Reading a minibinder's interface, swap by swap

The surface this binder covers centres on one helix of the target, where hydrophobic side chains sit among histidines and charged groups. Beside it lie a strand bearing acidic residues and some neighbouring loops. The target is 2-amino-4-hydroxy-6-hydroxymethyldihydropteridine diphosphokinase from Latilactobacillus, an enzyme of folate biosynthesis.

Target sequence: MSLNNQVYISYGSNMGDLKANINQALALLTADPKIQIERQSAFYQTAPVGPVEQADFINGALKISTDYTPDQLLVVLHQIEHACRRERTIHWGPRTLDLDIIFFNELVLQSATLVIPHPEAFKRLFVLVPILEICGADFYQKTAIETQIAILKQDQTQTIKRLEEVNDDRTSKPAN

The minibinder has 63 residues and meets this surface mainly through its first and third helices.

Starting sequence: DDMDRMFRDLRELLGRFRASEDPEEFIERYEREVDRIEDPAERDHHELLLYLIRREYRDYWER

Backbone model:
């Protein structure tokens, strides 16, 4: 049976081996028979926005198809986040992995546990830029995303840099 | 259905957490309750719930 729901997920990591954390999450998503990854964006390096100085993030987006409902998918994504953490953190600080539902079909949902489209999506270049890369010409929010990216780039407090997908460690210079 | 149970428990727990006058004390009490759970499957269930209320307490979009 084909999977019926089209979902955009934003991911981010700024603690530990960032690409390894993201790739672990991708492997767990791929292992779930109710999830199919349709598209994956490039990795993007982004600066943290909050009041605490932190390392830069790697961010990106996924387009998936799934038979999960929004609530079921929320639980699955949080189980993956929890599995990827090594130790508990108390408050503000580095993130091993965050996975967030941004768009679920064309659904508009507001509940105690979940808001779709994600209420922060249109405020963050690190969400919108990767989604624009993978959404395709017919995506219902494409023009709104393009417009908002243009507005947000006038505000230079958000930095975003697309990383090369070619395996050239000399360019990225990761810890290994 | 474990997924339906997890979602119902999450909804109930978030409601109580958001109504709490002292969220740090709420979390500490819940941590102690989870630590007393002997059944590993039940402990894993509540460990995820504990992670989620800690995530809610932390404003993750102000990173």
């Amino acid at each position: 049976m084909s999977l019926n729901n089209q979902v955009y997920i934003s991911y981010g990591s700024n603690m530990g081996d960032l690409k390894a954390n993201i790739n672990q999450a991708l492997a767990l998503l791929t292992a779930d028979p109710k999830i199919q990854i349709e598209r994956q964006s490039a990795f993007y390096q982004t600066a943290p926005v909050g009041p605490v100085e932190q390392a830069d993030f790697i961010n990106g987006a996924l387009k998936i198809s799934t038979d999960y409902t929004p609530d079921q998918l929320l639980v699955v994504l949080h189980q993956i986040e929890h599995a990827c953490r090594r130790e508990r953190t108390i408050h503000w600080g580095p993130r091993t992995l965050d996975l967030d539902i941004i768009f679920f079909n064309e659904l508009v949902l507001q509940s105690a546990t979940l808001v779709i489209p994600h209420p922060e999506a249109f405020k963050r270049l690190f969400v919108l830029v990767p989604i624009l890369e993978i959404c395709g010409a017919d995506f219902y929010q494409k023009t709104a995303i393009e417009t908002q990216i243009a507005i947000l780039k006038q505000d230079q407090t958000q930095t975003i840099k697309r990383l090369e997908e070619v395996n050239d460690d000399r360019t990225s210079k990761p810890a290994n | 259905d474990d997924m339906d149970r997890m979602f119902r428990d999450l909804r109930e727990l978030l409601g109580r957490f958001r109504a709490s006058e002292d969220p740090e004390e709420f979390i500490e009490r819940y941590e102690r309750e989870v630590d007393r759970i002997e059944d590993p499957a039940e402990r894993d269930h509540h460990e995820l719930l504990l992670y989620l209320i800690r995530r809610e307490y932390r404003d993750y979009w102000e990173r």

All structures and binding effects here are computed, and would need experiments to confirm them. Every swap is in the binder, and each mutant is built from and compared with the incumbent, the best design so far.

What is Glu62→Trp likely to do to binding?

Result: Likely little or nothing. At the end of the binder's third helix, glutamate only grazes the target's Gly50, and tryptophan does no more than brush Val49 and Gly50. The large ring apparently finds nowhere to bury itself, and the starting design remains the incumbent.

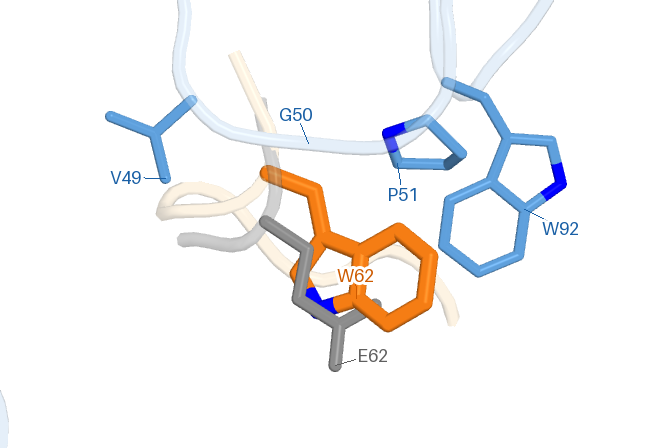
Glu62→Trp, with the old side chain in gray, the new one in orange, and target residues Val49, Gly50, Pro51 and Trp92 in blue. Only one of the repeated predictions is pictured each time, with dashes for its possible hydrogen bonds; a bond that most other predictions lack is treated as absent in the text.

In brief, what is the binding consequence of Tyr51→Thr?

Result: A predicted decline. From the third helix, the binder's Tyr51 hydrogen-bonds to the target's Glu81 and lies against Glu81, His82 and Arg85. Threonine keeps a hydroxyl but is probably too short to cover that patch. The mutant has no reliable modelled pose in which to check this, and it is set aside.

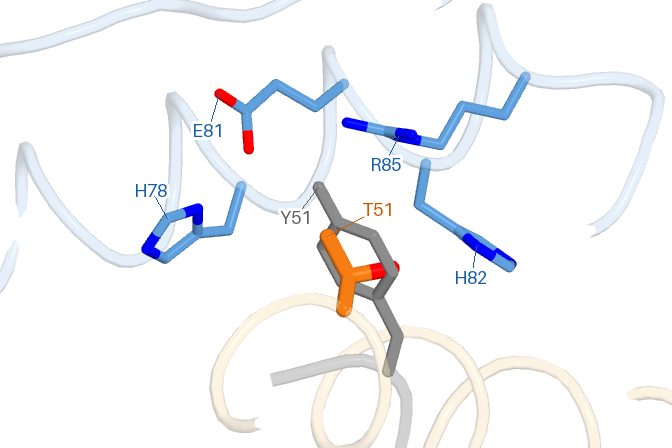
Tyr51→Thr beside the target's His78, Glu81, His82 and Arg85.

Should we expect Arg63→Tyr to leave binding intact, or change it?

Result: Leave it about intact, by prediction. The binder's terminal arginine hydrogen-bonds to the target's Thr46 and Asn59, pairs its backbone with Val49 and Gly50, and rests on Phe57 and Phe126. Tyrosine lies against the target's Glu120 instead. Since so much can change to so little effect, these tail contacts probably contribute little. Arg63 stays.

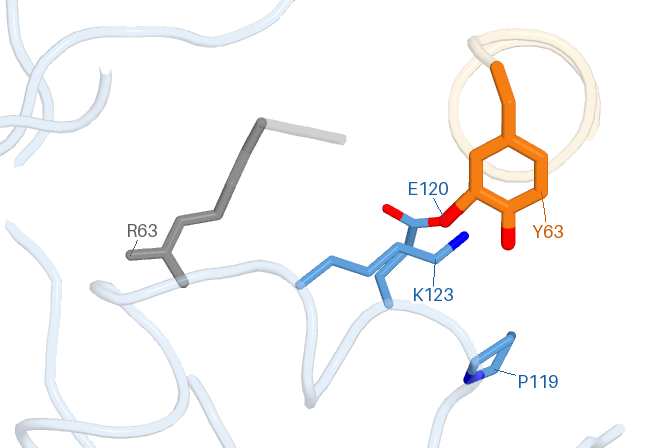
Arg63→Tyr near the target's Pro119, Glu120 and Lys123, with the old binder laid onto the new pose.

What is Leu48→Ile likely to do to binding?

Result: Likely diminish it. Leu48, on the binder's third helix, nestles against the target's His78, Gln79 and His82. Isoleucine is the same size but branches closer to the backbone, which may spoil the fit and suits a helix less well. The mutant cannot be placed on the target with confidence, so this remains an inference. Leucine is kept.

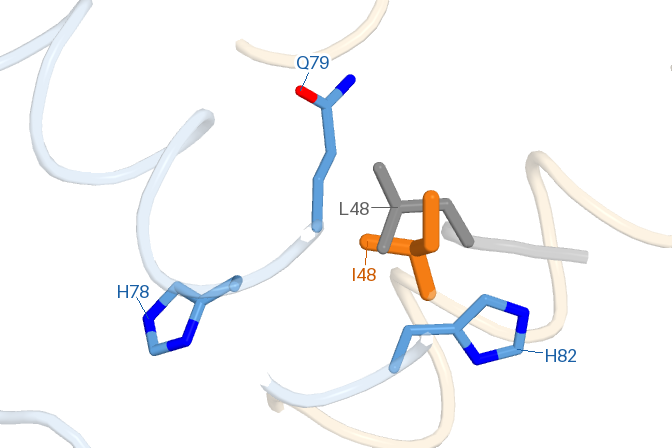
Leu48→Ile with the target's His78, Gln79 and His82.

How would you sum up the effect of Met6→Ser together with Phe7→Tyr?

Result: A predicted decline. On the binder's first helix, Met6 touches the target's Val75, while Phe7 meets its Asp71 and Thr113. Both swaps add polarity, plausibly weakening the packing there. With no dependable pose and both changes made at once, neither can be singled out, and the incumbent stands.

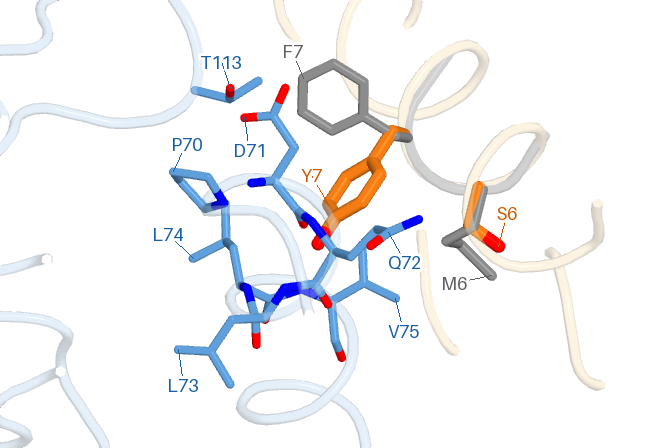
Met6→Ser and Phe7→Tyr laid onto the earlier design's pose, near target residues including Asp71, Val75 and Thr113.

Should we expect Phe7→Leu to leave binding intact, or change it?

Result: Change it, much for the better, in the prediction. Leucine keeps the contact with the target's Asp71 and trades Thr113 for Val75. The binder's Arg11 also gains a salt bridge to the target's Asp71. The smaller hydrophobic side chain may let the first helix seat more comfortably against the target's helix. This mutant becomes the incumbent.

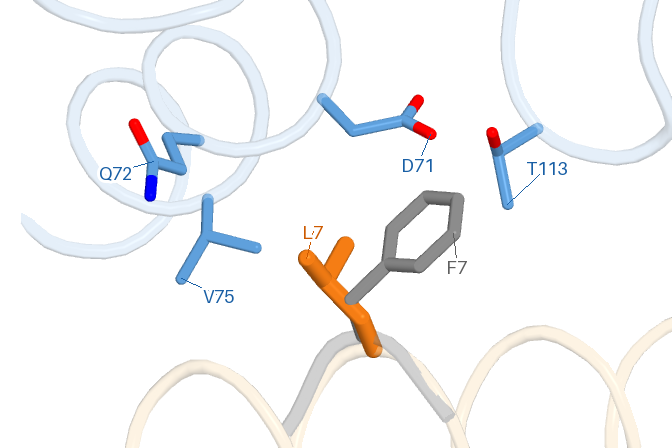
Phe7→Leu among the target's Asp71, Gln72, Val75 and Thr113.

What are Arg18→Trp and Asp44→Trp together likely to do to binding?

Result: Likely diminish it greatly. Arg18, on the binder's first helix, hydrogen-bonds to the backbone of the target's Ala112, whereas Trp18 finds no stable partner. On the third helix, Trp44 reaches the target's Gln79 and His82, where aspartate makes no lasting contact. The binder's Tyr51 picks up the target's His78, but its Arg55 lets go of the target's Leu99 backbone, and its Tyr60 of Phe57 and Asn59. The added packing seems not to cover the losses, though either swap could be responsible. Both are dropped.

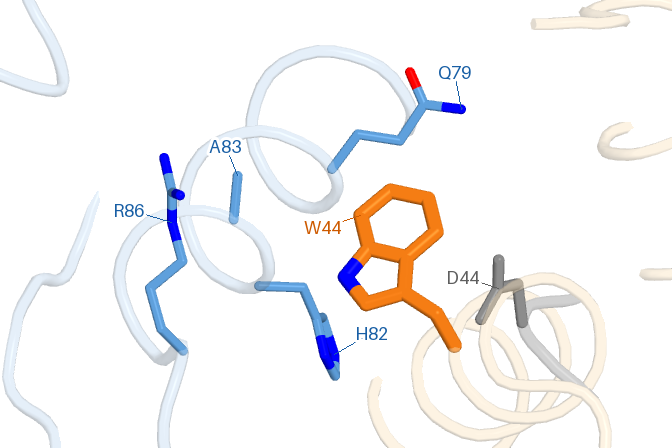
Asp44→Trp facing the target's Gln79, His82, Ala83 and Arg86.

In brief, what is the binding consequence of Tyr51→Leu?

Result: A steep predicted decline. Leucine touches only the target's His82, giving up tyrosine's hydrogen bond to Glu81 and its packing against Glu81 and Arg85. The binder's Leu48 also loses the target's His82, and its Arg55 the target's Leu99 backbone. Hydrophobicity alone appears insufficient on this polar patch, so Tyr51 stays.

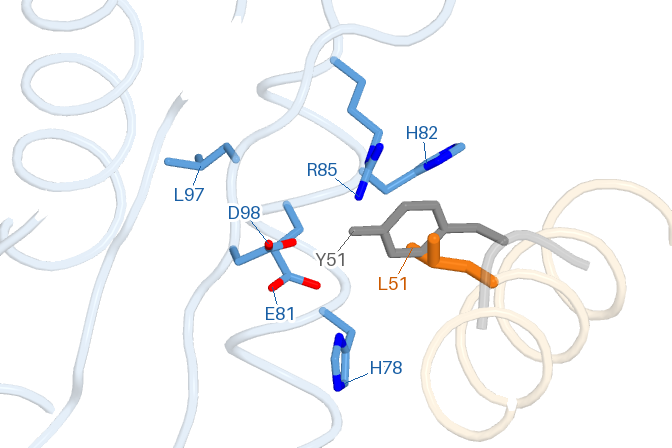
Tyr51→Leu with target residues including His78, Glu81, His82 and Arg85.

Should we expect Leu52→Phe to preserve binding, or alter it?

Result: Alter it, for the better, as modelled. Leu52, on the binder's third helix, contacts just the target's His78. Phenylalanine keeps that contact and extends to Leu74 and Val75, probably shielding more hydrophobic surface from water. The binder's Tyr51 gains the target's His78 too, while its Tyr60 leaves the target's Phe57, Asn59 and Asp98. The new incumbent carries Leu7 and Phe52.

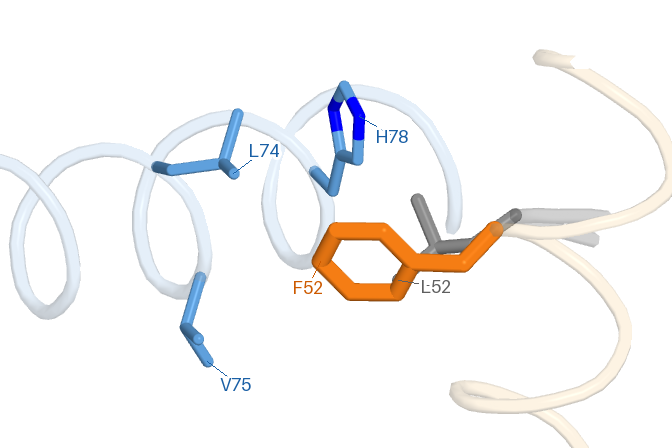
Leu52→Phe against the target's Leu74, Val75 and His78.

What is the pairing of Arg18→Val and Tyr51→Gln likely to do to binding?

Result: Likely weaken it sharply. Valine loses the bond to the target's Ala112 backbone. Glutamine hydrogen-bonds to the target's His78, Glu81 and Arg85 and touches His82, while the binder's Asp44, Arg54 and Arg55 gain bonds to the target's His82, Thr89 and His78, respectively. Exposed hydrogen bonds compete with water, so they may be poor compensation for the lost ring, the lost arginine, or both. Neither swap is kept.

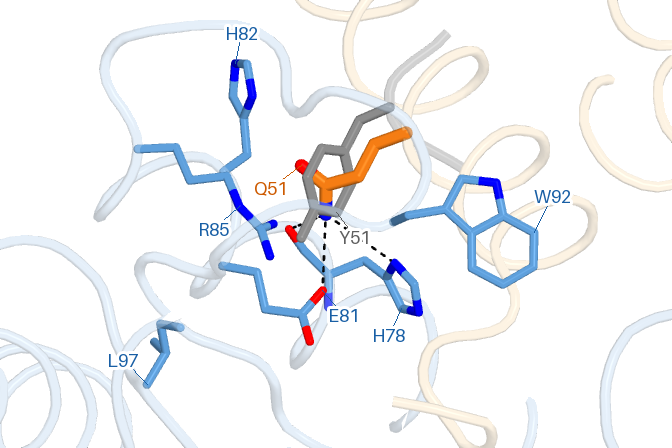
Tyr51→Gln among target residues including His78, Glu81, His82 and Arg85.

How would you sum up the effect of Leu48→Asp?

Result: A predicted decline. Leucine rests on the target's His78 and Gln79. Aspartate stays against Gln79 and hydrogen-bonds to it and His82, but leaves His78. The binder's Leu14 also parts from the target's Thr113, and its Glu47 loses a salt bridge with the target's Arg88. Taken with the isoleucine mutant, this suggests that leucine's shape and nonpolar character both matter. The incumbent holds.

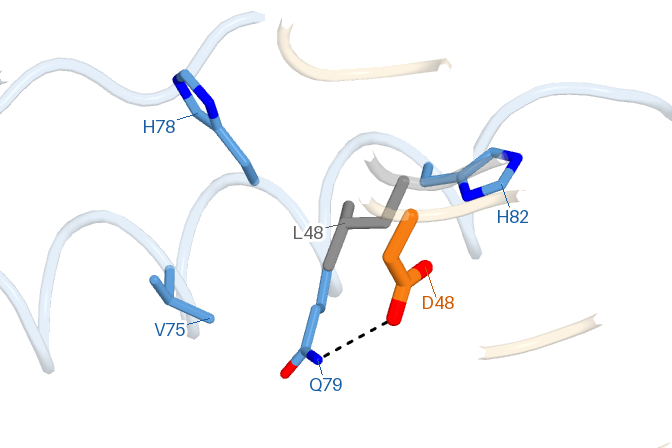
Leu48→Asp beside the target's Val75, His78, Gln79 and His82.

Should we expect Leu7→Ala to leave binding intact, or change it?

Result: Change it, much for the worse, by prediction. Leucine spans the target's Asp71 and Val75, while the alanine mutant yields no trustworthy pose. Alanine is comfortable in helices, so lost packing is a likelier cause than a disrupted helix. Leu7 stays.

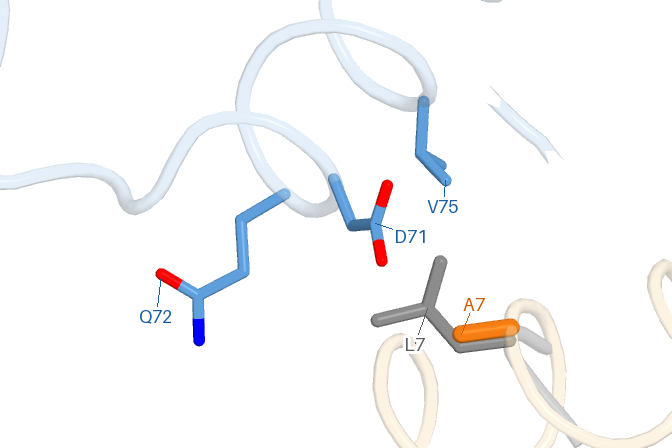
Leu7→Ala laid onto the earlier design's pose, with the target's Asp71, Gln72 and Val75.

What is Leu7→Thr likely to do to binding?

Result: Likely reduce it greatly. Again the mutant's placement is uncertain. Threonine is shorter and more polar than leucine and branches next to the backbone, so it probably cannot reproduce the fit against the target's Asp71 and Val75. The incumbent is unchanged.

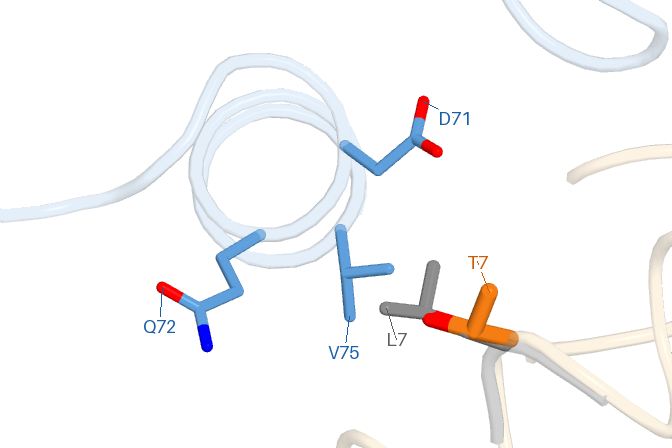
Leu7→Thr overlaid on the earlier design's pose, near the target's Asp71, Gln72 and Val75.

In brief, what is the binding consequence of Arg55→Asn?

Result: A computed decline. From the binder's third helix, Arg55 forms salt bridges with the target's Glu81 and Asp100, bonds to the Leu99 backbone and lies along His78 and Asp98. Short, neutral asparagine instead hydrogen-bonds to the target's His78 and Arg95. The binder's Tyr60 gains contact with the target's Phe57, Asn59 and Arg95, but that apparently cannot replace a positive charge reaching into an acidic patch. Arg55 is retained.

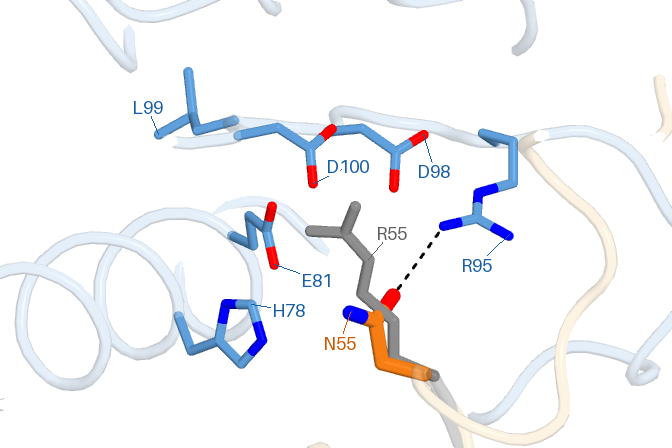
Arg55→Asn with the target's His78, Glu81, Arg95, Asp98, Leu99 and Asp100.

Should we expect Leu7→Lys to preserve binding, or alter it?

Result: Alter it, with a large predicted loss. Lysine could in principle pair with the target's Asp71, but no convincing pose emerges. Leucine also covers the target's Val75, and putting a charge against that nonpolar surface is probably costly. The swap is discarded.

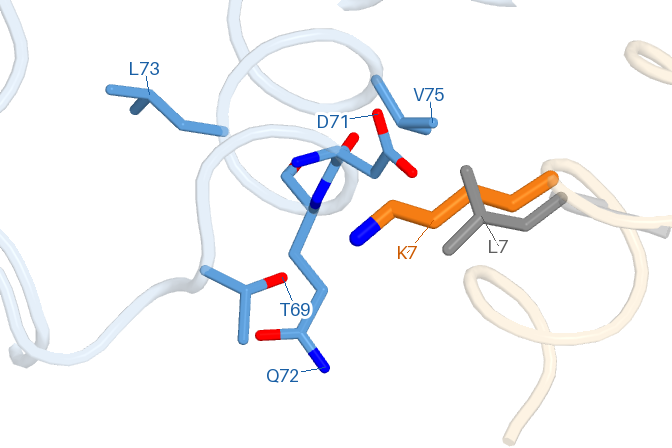
Leu7→Lys laid onto the earlier design's pose, among target residues including Asp71, Gln72 and Val75.

What are Arg18→Glu and Ile53→Val together likely to do to binding?

Result: Likely diminish it substantially. A glutamate side chain cannot donate arginine's hydrogen bond to the target's Ala112 backbone, and it finds no other lasting contact. Position 53, on the binder's third helix, has no persistent target contact with either side chain, and the binder's Arg55 slips off the target's Asp98. Losing Arg18 is a tempting explanation, but valine could also unsettle the binder's own fold. Neither swap goes forward.

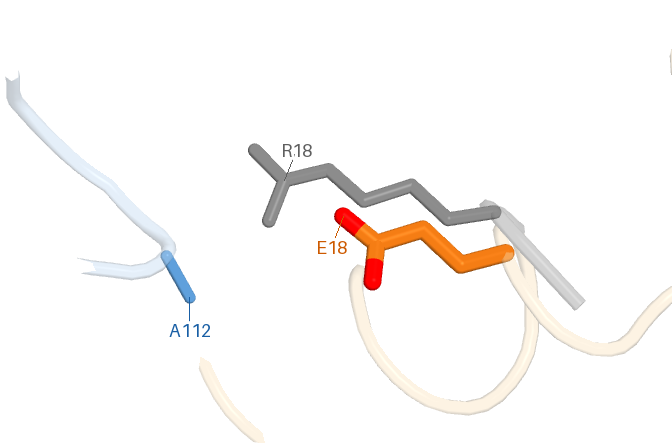
Arg18→Glu next to the target's Ala112.

How would you sum up the effect of Glu62→Leu?

Result: No appreciable predicted change. In the incumbent, glutamate skims the target's Gly50, Gln54, Gly93 and Arg95, while leucine settles against its Trp92. That extra packing brings no evident benefit, which suggests again that this end of the binder is peripheral. Glu62 remains.

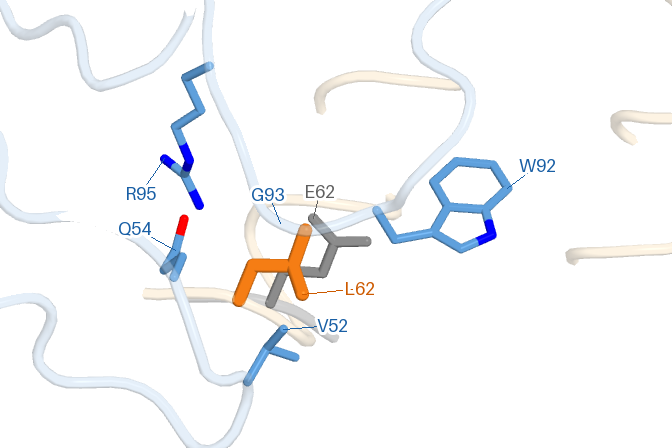
Glu62→Leu near the target's Val52, Gln54, Trp92, Gly93 and Arg95.

Should we expect Asp1→Met with Arg54→Gln to leave binding intact, or change it?

Result: Change it, for the better, as modelled. Neither original residue holds a steady contact in the incumbent. Met1, at the binder's N-terminus, now lies against the target's Val75 and Gln79, and Gln54, on the third helix, hydrogen-bonds to the target's Arg85. The binder's Arg55 loses its packing against the target's Asp98. Added nonpolar cover may help, as may a neutral partner for a positive target residue, but their shares cannot be separated. Both swaps are carried forward.

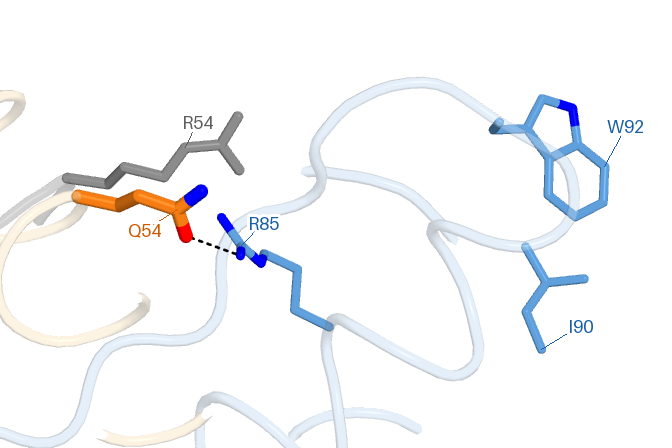
Arg54→Gln beside the target's Arg85, Ile90 and Trp92.

The best design of the series combines Asp1→Met, Phe7→Leu, Leu52→Phe and Arg54→Gln. It is predicted to bind far better than the start, and its interface is modelled with confidence.

Final sequence: MDMDRMLRDLRELLGRFRASEDPEEFIERYEREVDRIEDPAERDHHELLLYFIQREYRDYWER

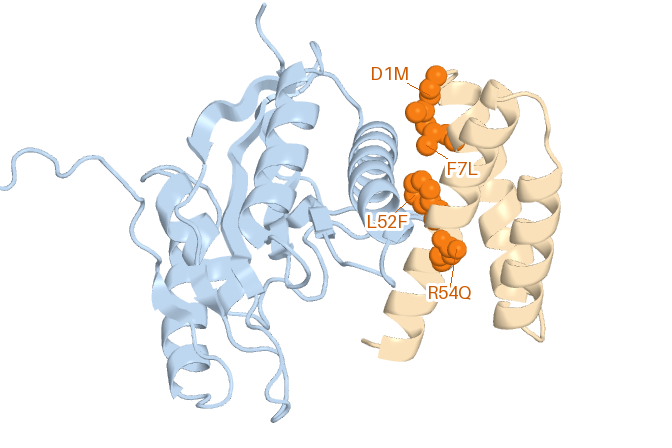
The whole final complex, with the target in pale blue, the binder in pale orange and the side chains that differ from the start as orange spheres.

So what does this target want? The predictions favor well-fitted nonpolar cover around its Val75. That means leucine at binder position 7, where the larger, smaller, polar and charged alternatives all fare far worse, and phenylalanine at position 52, reaching across the target's Leu74, Val75 and His78. The binder's Met3 and Met6 share this patch, as does Met1, which is favored in combination with Gln54.

On the more polar part of the site, the predictions favor a binder with leucine at 48, tyrosine at 51 to offer both a ring and a hydrogen bond, and arginine at 55 to reach the target's Glu81 and Asp100. Keeping the binder's Arg18 for the target's Ala112 backbone looks prudent, although it is only ever changed alongside another residue. The swaps at binder positions 62 and 63 make little difference. What the predictions discourage is shortening the central side chains, branching them near the backbone, or trading their close packing for extra surface hydrogen bonds.